# Side-chain changes in a minibinder against UPF0102 protein GNIT_0738

A leucine on a helix of the target, UPF0102 protein GNIT_0738 from Alteromonadaceae, marked this binding site, with a tyrosine one turn away and several basic side chains nearby. A 64-residue minibinder lay against this surface with its second and third helices.

Target sequence: MASLIGHDAEQTAKRYLLEHSLQFLEQNYKAKVGEIDLIMLDEHQLVFVEVKFRSTNSHGCAAEQFTSKKRKKLERTINYYLLQKKLNPHHTNLRIDVVAIDGEQVNWIKNV

Starting binder sequence: MERLAREIFARFMRNNPGASTATFLRFMERLIDMVEEADIEDEEEDDMAYAVLDRIMELFLEAA

This is the structural model for those sequences.
């Protein structure tokens, strides 16, 4: 049940980004090092998207955990993904976006 | 952290001359396993362990 709710949020984010002219490349990339929710293309720029779905549970402490460790894990996972695609992260035009979904409200934060 | 990362990377390269990207990524997976199995309780030490791994990744990318 929890994974189905996460799937709905990711599909909402994907649809929203498609409507804003991004191209879809891949979703739910999983590796030993971590996971990437959505991978999109904005013209020539790879866009790695973290999808957040707001639940009723407040996570003040979660915000602290997200700032450092989770961001580093995502960056690590992106490097792994690019290397598997035979791309050098230092020579690849990329950015990280966040899509936060709260009910019907979508907040797209670019280049975090 | 920088010195440790460089030492680990140099040892990898000496032990794996002409290593493919796939070989390096398997090496990185083993290092990640070691860090996860250590189950480091101190958040700062745990973050440092992963920072070393991230730096090793960057060294490989610079050499590529």
């Amino acid at each position: 049940m929890a994974s189905l709710i996460g799937h709905d949020a990711e599909q909402t984010a994907k649809r929203y980004l498609l409507e804003h002219s991004l191209q879809f490349l891949e979703q739910n990339y999983k590796a030993k090092v971590g996971e990437i929710d959505l991978i999109m293309l904005d013209e020539h720029q790879l866009v790695f998207v973290e999808v957040k779905f707001r639940s009723t549970n407040s996570h003040g402490c979660a915000a602290e955990q997200f700032t450092s460790k989770k961001r580093k894990k995502l960056e690590r996972t992106i490097n792994y993904y690019l290397l598997q695609k035979k791309l050098n992260p230092h020579h690849t035009n990329l950015r990280i976006d966040v899509v936060a979904i709260d009910g019907e409200q979508v907040n797209w934060i670019k280049n975090v | 952290m920088e010195r440790l990362a460089r030492e680990i990377f140099a040892r990898f390269m000496r032990n794996n001359p002409g290593a493919s990207t796939a070989t390096f990524l398997r090496f990185m997976e083993r290092l990640i396993d070691m860090v996860e199995e250590a189950d480091i309780e101190d958040e700062e030490e745990d973050d440092m362990a992963y920072a070393v791994l991230d730096r090793i990744m960057e060294l490989f990318l610079e050499a590529a």

All structures and binding effects described here came from computation, and none was measured. Each candidate was made from the best design so far and compared with it, and every change was to the binder.

1. D54Y replaced an aspartate on binder helix 3 that formed a salt bridge with target Arg76. The binder with D54Y was predicted to be a weaker hit than the best design so far. It could not be placed reliably on the target, so no contacts could be assigned to the tyrosine. The likely cost was the loss of the negative charge opposite Arg76, although the bulk of the ring may have added to it.

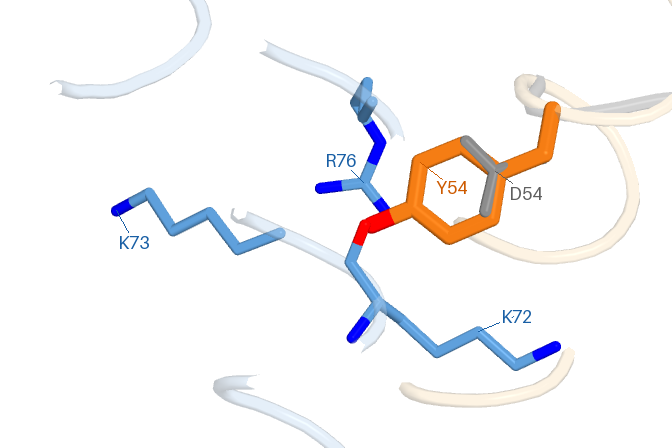
D54Y laid onto the earlier design's pose, with the old side chain in gray, the new one in orange, and target Lys72, Lys73 and Arg76 in blue. Here and below, any dashes link polar atoms that lie close in one sampled model; the text follows the consensus of the predictions, so the two can differ.

2. F60R put an arginine in place of a helix 3 phenylalanine that had no consistent contact with the target. The change was expected to leave the binder less able to bind, and the modelled complex was too uncertain to read. The old contacts did not explain this. Phe60 may have supported the binder's own hydrophobic packing, or an extra positive charge may have been unwelcome near a basic site.

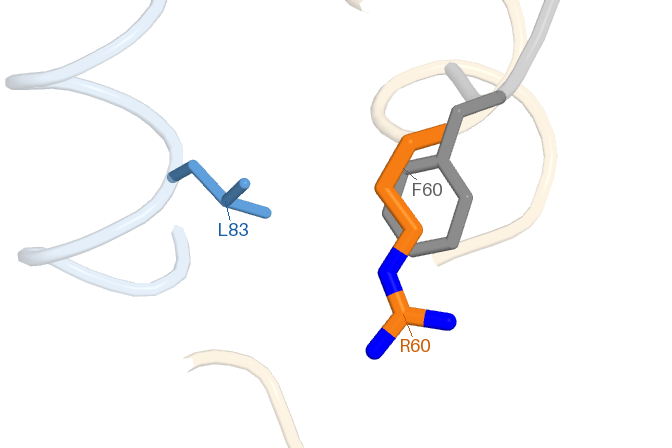
F60R, shown with target Leu83.

3. D46E lengthened by one methylene the helix 3 acid that paired with target Lys69. With D46E introduced, predicted binding stayed about the same, and the change was not kept. Glu46 made the same salt bridge, while binder Met57 gained a contact with target Asn79. A flexible lysine could presumably meet a carboxylate at either length.

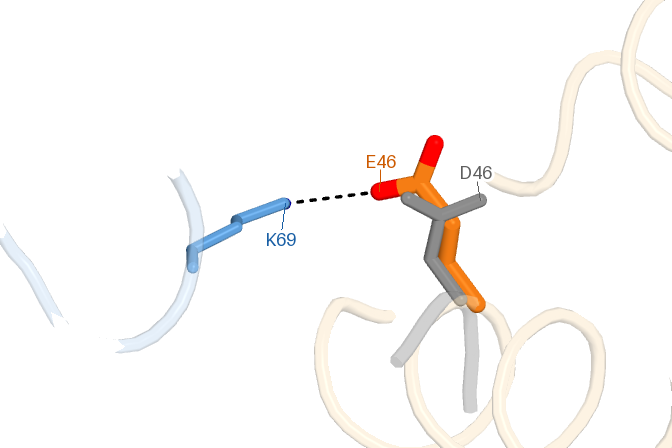
D46E beside target Lys69.

4. E29S+Y50E+L61Y altered both binding helices. On helix 2, Glu29 had rested against target Lys32 and Tyr80 and hydrogen-bonded to the latter. On helix 3, Tyr50 had lain against target Arg76, and Leu61 had touched target Leu83, Pro89 and His90, with a backbone hydrogen bond to Asn88. With these changes included, the binder was predicted to underperform the best design so far. No dependable pose emerged. Losing the acid at 29 and crowding a ring in at 61 were both plausible causes, but the effects could not be separated.

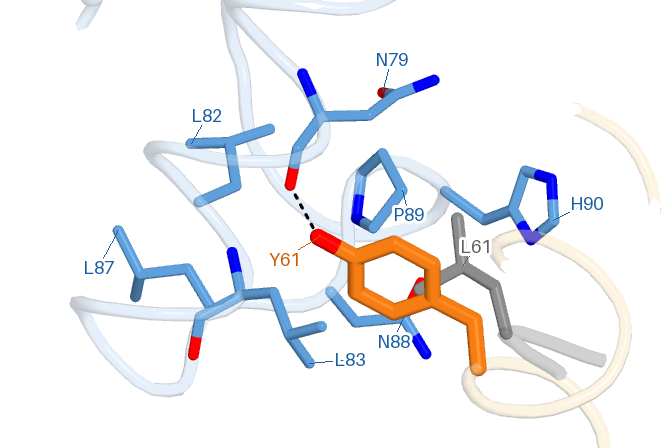
L61Y among target Asn79, Leu82, Leu83, Leu87, Asn88, Pro89 and His90.

5. D54N exchanged the aspartate that bridged to target Arg76 for its neutral amide. For this variant, the modelled interface bound worse, and the binder's position on the target was uncertain. Asparagine keeps nearly the size and shape of aspartate, so this was a cleaner test than the tyrosine. Together, the two results suggested that position 54 needed the charge itself.

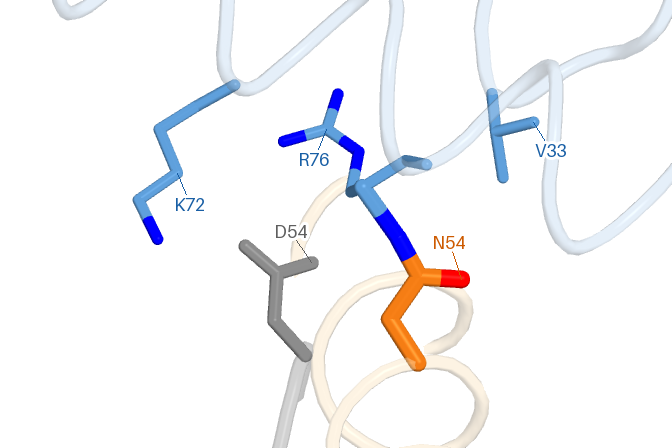
D54N with target Val33, Lys72 and Arg76.

6. Y50D swapped the helix 3 ring that lay against target Arg76 for a short acid. Computed binding resembled that of the best design so far, which stayed in place. Asp50 made a backbone hydrogen bond with Arg76. Elsewhere, binder Glu36 gained a salt bridge to target Lys32, binder Asp47 and Asp54 reached target Lys69 and Lys72 respectively, and binder Met57 left target Leu83. The new contacts with basic residues may have roughly offset the lost packing.

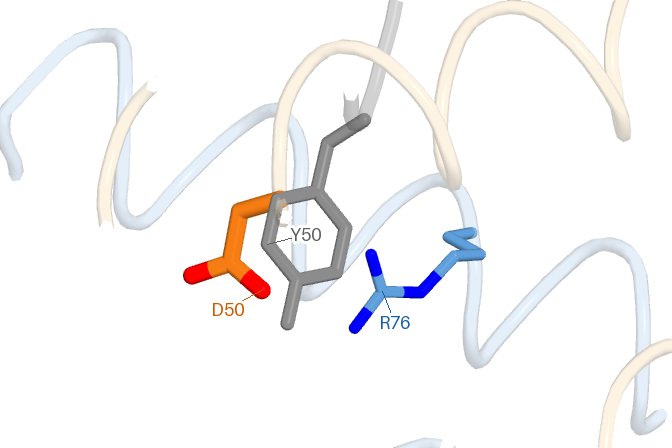
Y50D next to target Arg76.

7. D46L put a hydrophobic side chain where the aspartate had paired with target Lys69. The binder with D46L was modelled as a comparable hit to the best design so far and was not carried forward. Leu46 made no lasting contact with the target. This salt bridge therefore seemed dispensable, unlike the one from binder Asp54, perhaps because an ion pair well exposed to water contributes little net energy.

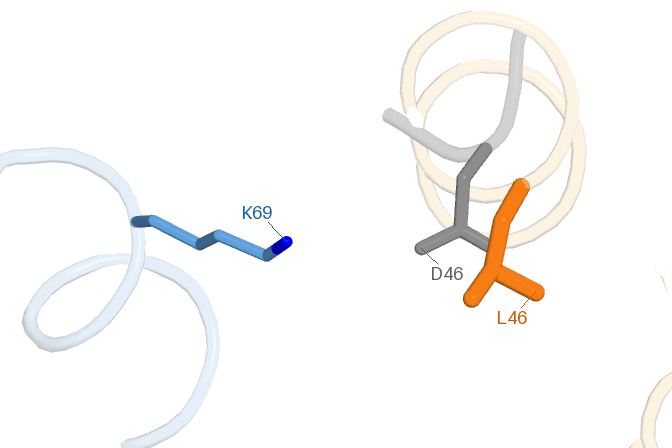
D46L, shown with target Lys69.

8. E29Q+E36K+Y50Q changed the glutamate that met target Lys32 and Tyr80, a second helix 2 glutamate that only grazed Lys32, and the tyrosine on target Arg76. The combination was predicted to leave the binder less able to bind. Its placement was too doubtful to yield contacts. Neutralizing one acid and reversing another near a lysine probably made the electrostatics less favorable, though no single change could be blamed.

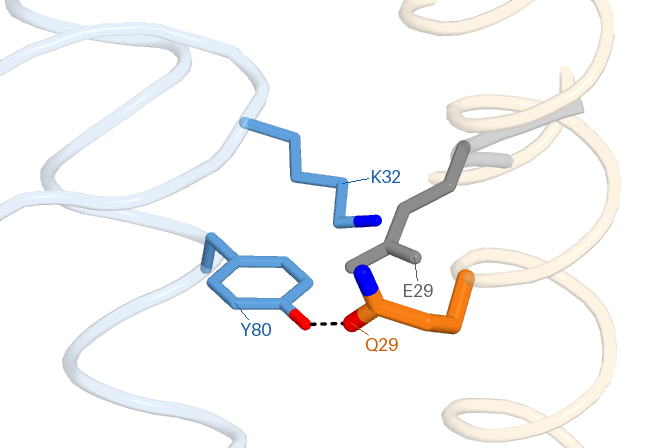
E29Q with target Lys32 and Tyr80.

9. E29L+D46G+D54Y removed the acid facing target Lys32 and Tyr80, along with those paired with target Lys69 and Arg76. When these changes were introduced, computed binding weakened, and no trustworthy arrangement of the complex was found. D54Y had already been unfavorable alone and could have sufficed. In addition, a leucine side chain cannot hydrogen-bond to a tyrosine, and glycine tends to destabilize a helix.

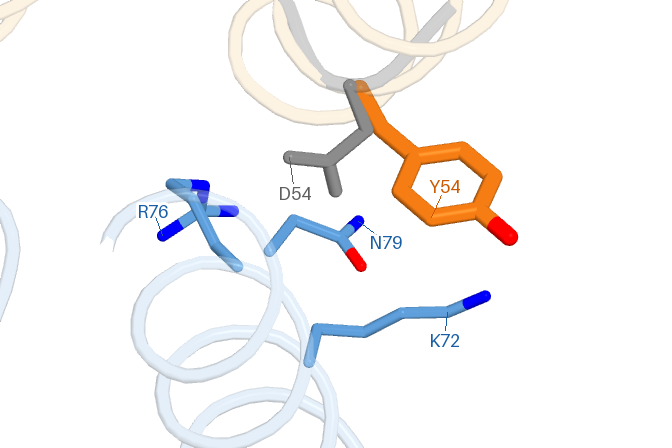
D54Y laid onto the earlier design's pose, with target Lys72, Arg76 and Asn79.

10. E29Q, this time alone, made an amide of the carboxylate that lay by target Lys32 and hydrogen-bonded to target Tyr80. Carrying E29Q, the binder was expected to underperform the best design so far. Its docking was unresolved. Glutamine has the reach of glutamate and can still form hydrogen bonds, so the negative charge probably mattered, both for attracting the lysine and for accepting a strong bond from the tyrosine hydroxyl.

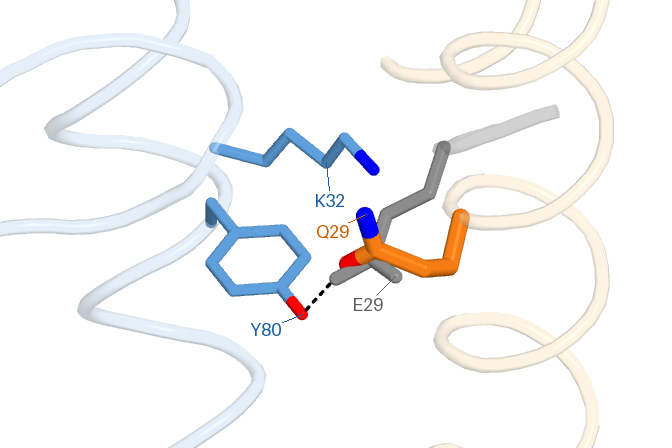
E29Q beside target Lys32 and Tyr80.

11. L61I moved the branch point of the helix 3 side chain that touched target Leu83, Pro89 and His90, at a position with a backbone hydrogen bond to target Asn88. For the L61I variant, the predicted interface bound far better, and it became the best design so far. Ile61 kept the packing partners and added target Asn79, though the backbone bond was no longer seen. Binder Glu36 gained a salt bridge with target Lys32, while binder Met57 lost its contact with Leu83. Since leucine and isoleucine are isomers, the gain most likely came from shape, with the beta branch fitting where the target helix met the following loop.

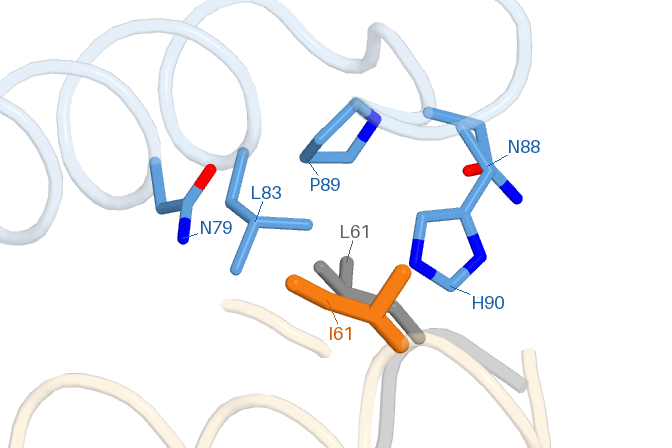
L61I among target Asn79, Leu83, Asn88, Pro89 and His90.

12. I61V trimmed one carbon from the isoleucine that sat against target Asn79, Leu83, Pro89 and His90. Predicted binding by this variant trailed far behind that of the best design so far. Val61 kept the other partners but fell short of Asn79, which binder Met57 now touched, and the hydrogen bond from binder Glu58 to His90 disappeared. Beta branching alone was apparently insufficient, and the site seemed to need the length of isoleucine as well.

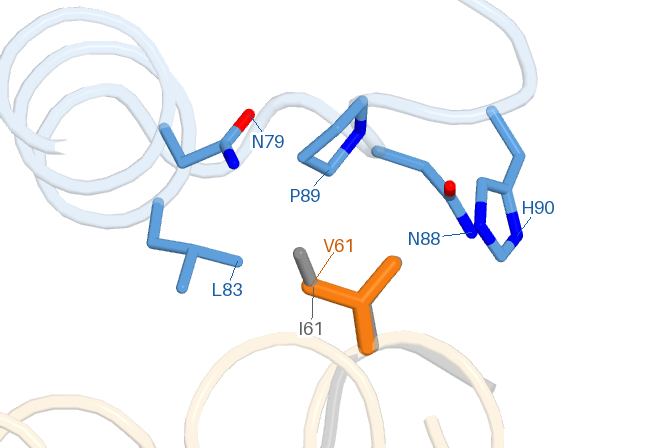
I61V with target Asn79, Leu83, Asn88, Pro89 and His90.

13. L25M gave an unbranched side chain to the helix 2 position that nestled against target Tyr80, Leu83 and Gln84. The binder with L25M was computed to be a far weaker hit than the best design so far. Met25 touched the same residues, but contacts shifted elsewhere. Target Lys32 lost its packing with binder Glu29 and its salt bridge with binder Glu36, while gaining packing from binder Asp33, and binder Glu58 lost its bond to target His90. The longer, more flexible methionine may have seated the helix differently.

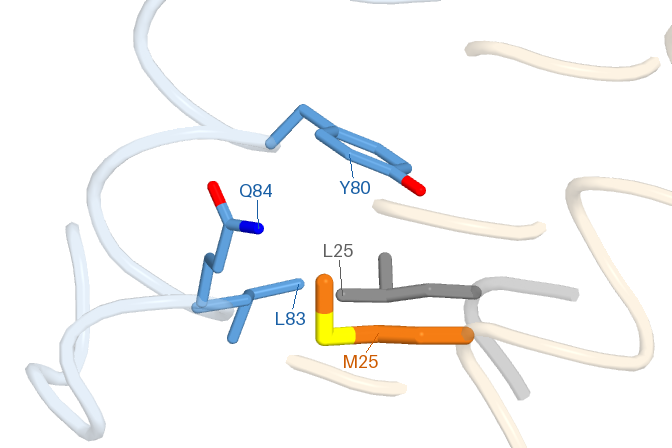
L25M against target Tyr80, Leu83 and Gln84.

14. T21A shortened a threonine near the start of helix 2 that leaned on target Leu83. The change was expected to leave the binder less able to bind. Ala21 only brushed Leu83, and a new contact between binder Met57 and target Asn79 evidently did not compensate. Lacking the threonine's methyl and hydroxyl groups, alanine was probably too small to cover this side of the leucine.

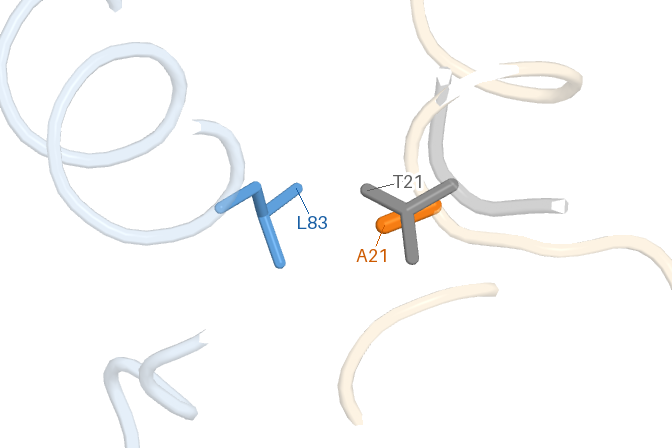
T21A beside target Leu83.

15. E43Q+D46N+Y50Q placed amides along helix 3. In the best design so far, Glu43 and Asp46 made only glancing contact with target Lys69, and Tyr50 rested on target Arg76. With these changes introduced, modelled binding weakened greatly. Gln43 still skimmed Lys69, Asn46 had no regular partner, and Gln50 hydrogen-bonded to Arg76, including through the backbone. These contacts did not account for so large a drop. Positions 46 and 50 had each tolerated other single changes in the starting design, so the combined loss of negative charge and ring packing was one possible reason.

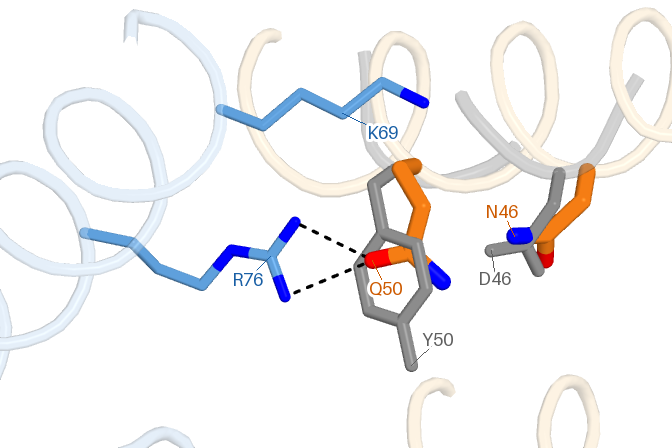
Y50Q and D46N with target Lys69 and Arg76.

16. E29D shortened the helix 2 acid that lay against target Lys32 and Tyr80 and hydrogen-bonded to the tyrosine. With E29D included, the binder was predicted to outbind the best design so far, and the change was kept alongside L61I. Asp29 retained the Lys32 contact and the hydrogen bond, though not the packing on Tyr80. Binder Met57 now settled against target Asn79, Tyr80 and Leu83, while binder Glu36 gave up its bridge to Lys32. Unlike glutamine, aspartate preserved the charge, and its shorter reach may have let the binder sit closer.

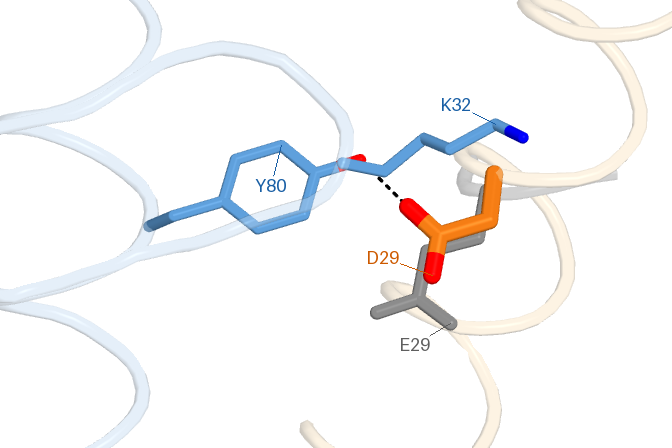
E29D with target Lys32 and Tyr80.

17. M28Y+I32V+A64F changed a helix 2 methionine that scarcely reached target Tyr80, an isoleucine a turn later that rested on target Val33, and the C-terminal alanine, which had no stable target contact. For this variant, the computed interface bound better, and all three changes were carried forward. Tyr28 lay against Val33 and Tyr80, Val32 lightly touched target Lys32 and Val33, and Phe64 spread over target Leu83, Lys86, Leu87 and Asn88. Binder Thr21 gained a hydrogen bond to the Leu83 backbone, binder Phe24 reached that same leucine, and binder Asp29 packed against Tyr80. The new rings probably enlarged the buried surface, but the gain could be credited only to the set.

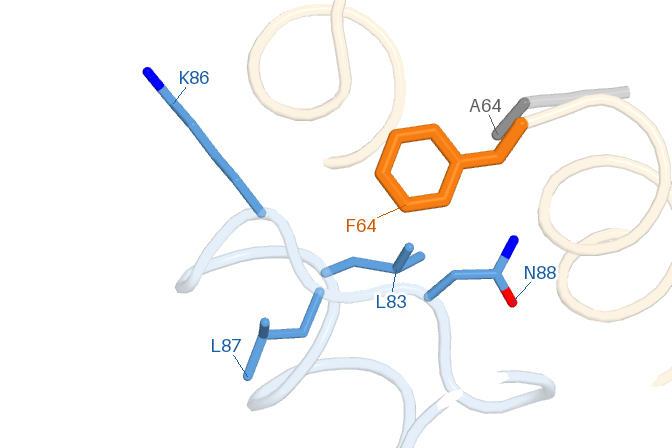
A64F with target Leu83, Lys86, Leu87 and Asn88.

18. F64L replaced the terminal ring that covered target Leu83, Lys86, Leu87 and Asn88 with a smaller aliphatic group. Predicted binding resembled that of the best design so far, so Phe64 stayed. Leu64 made only faint contact with Leu83 and Asn88. The binder's Thr21 hydrogen bond and Phe24 contact with Leu83 were lost, while its Val32 gained packing on target Lys32. The ring's broad contacts thus seemed to be worth little over a leucine. Either the helix 2 changes had supplied the previous gain, or both hydrophobic residues served about equally at the terminus.

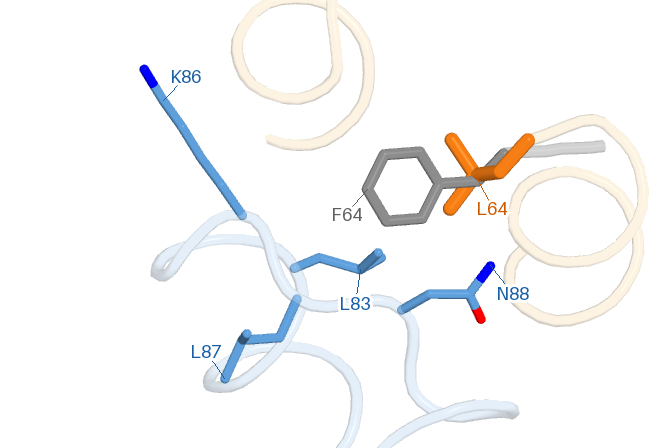
F64L near target Leu83, Lys86, Leu87 and Asn88.

19. L25F put an aromatic ring in place of the helix 2 leucine seated on target Tyr80, Leu83 and Gln84. The binder with L25F was predicted to be a far weaker hit than the best design so far. Phe25 reached the same residues, but Leu83 lost its hydrogen bond from binder Thr21 and its packing with binder Phe24 and Met57. The ring may have propped the surfaces apart. As with methionine, the position kept its partners while other contacts suffered, which suggested a close requirement for the shape of leucine.

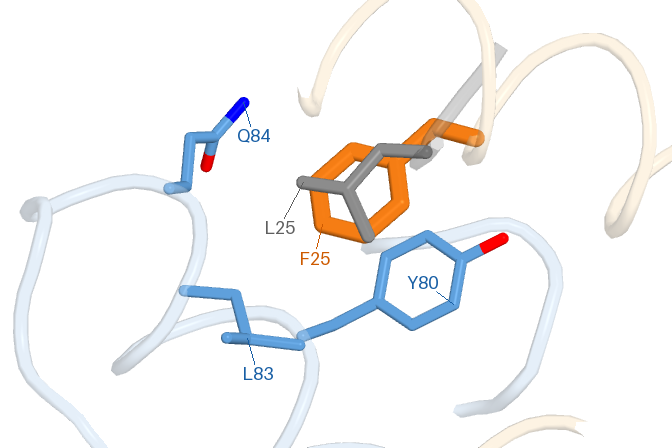
L25F against target Tyr80, Leu83 and Gln84.

The best design overall was candidate 17, which carried M28Y+E29D+I32V+L61I+A64F. It was predicted to bind far better than the starting design, and its interface was modelled with confidence.

Final binder sequence: MERLAREIFARFMRNNPGASTATFLRFYDRLVDMVEEADIEDEEEDDMAYAVLDRIMELFIEAF

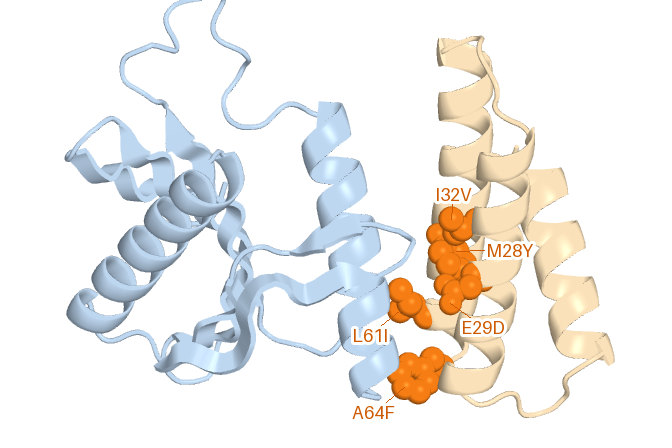
The whole final complex, with the target in pale blue, the binder in pale orange, and the side chains that differ from the start as orange spheres.

The predictions favored a closely fitted hydrophobic surface around target Leu83 and Tyr80. Binder position 61 did best with isoleucine, which reached target Asn79 as well as Leu83, Pro89 and His90. Position 25 did best with leucine, and position 21 preferred threonine to alanine. Binder Phe24, Met57 and Phe60 completed the cover over Leu83, and binder Glu58 hydrogen-bonded to His90. Binder Tyr28, Val32 and Phe64 were favored as a group, although leucine did about as well at 64.

Toward the basic side of the site, the predictions favored short acids, with binder Asp54 opposite target Arg76 and binder Asp29 at target Lys32 and Tyr80. Binder Asp33 and Asp47 also paired with target Lys32 and Lys69 respectively, but were never varied, while positions 46 and 50 tolerated the single changes tried. The changes to avoid for predicted binding were neutralizing 29 or 54, stripping several acids at once, putting arginine at 60, shortening 61 to valine, and replacing Leu25 with a longer or bulkier side chain.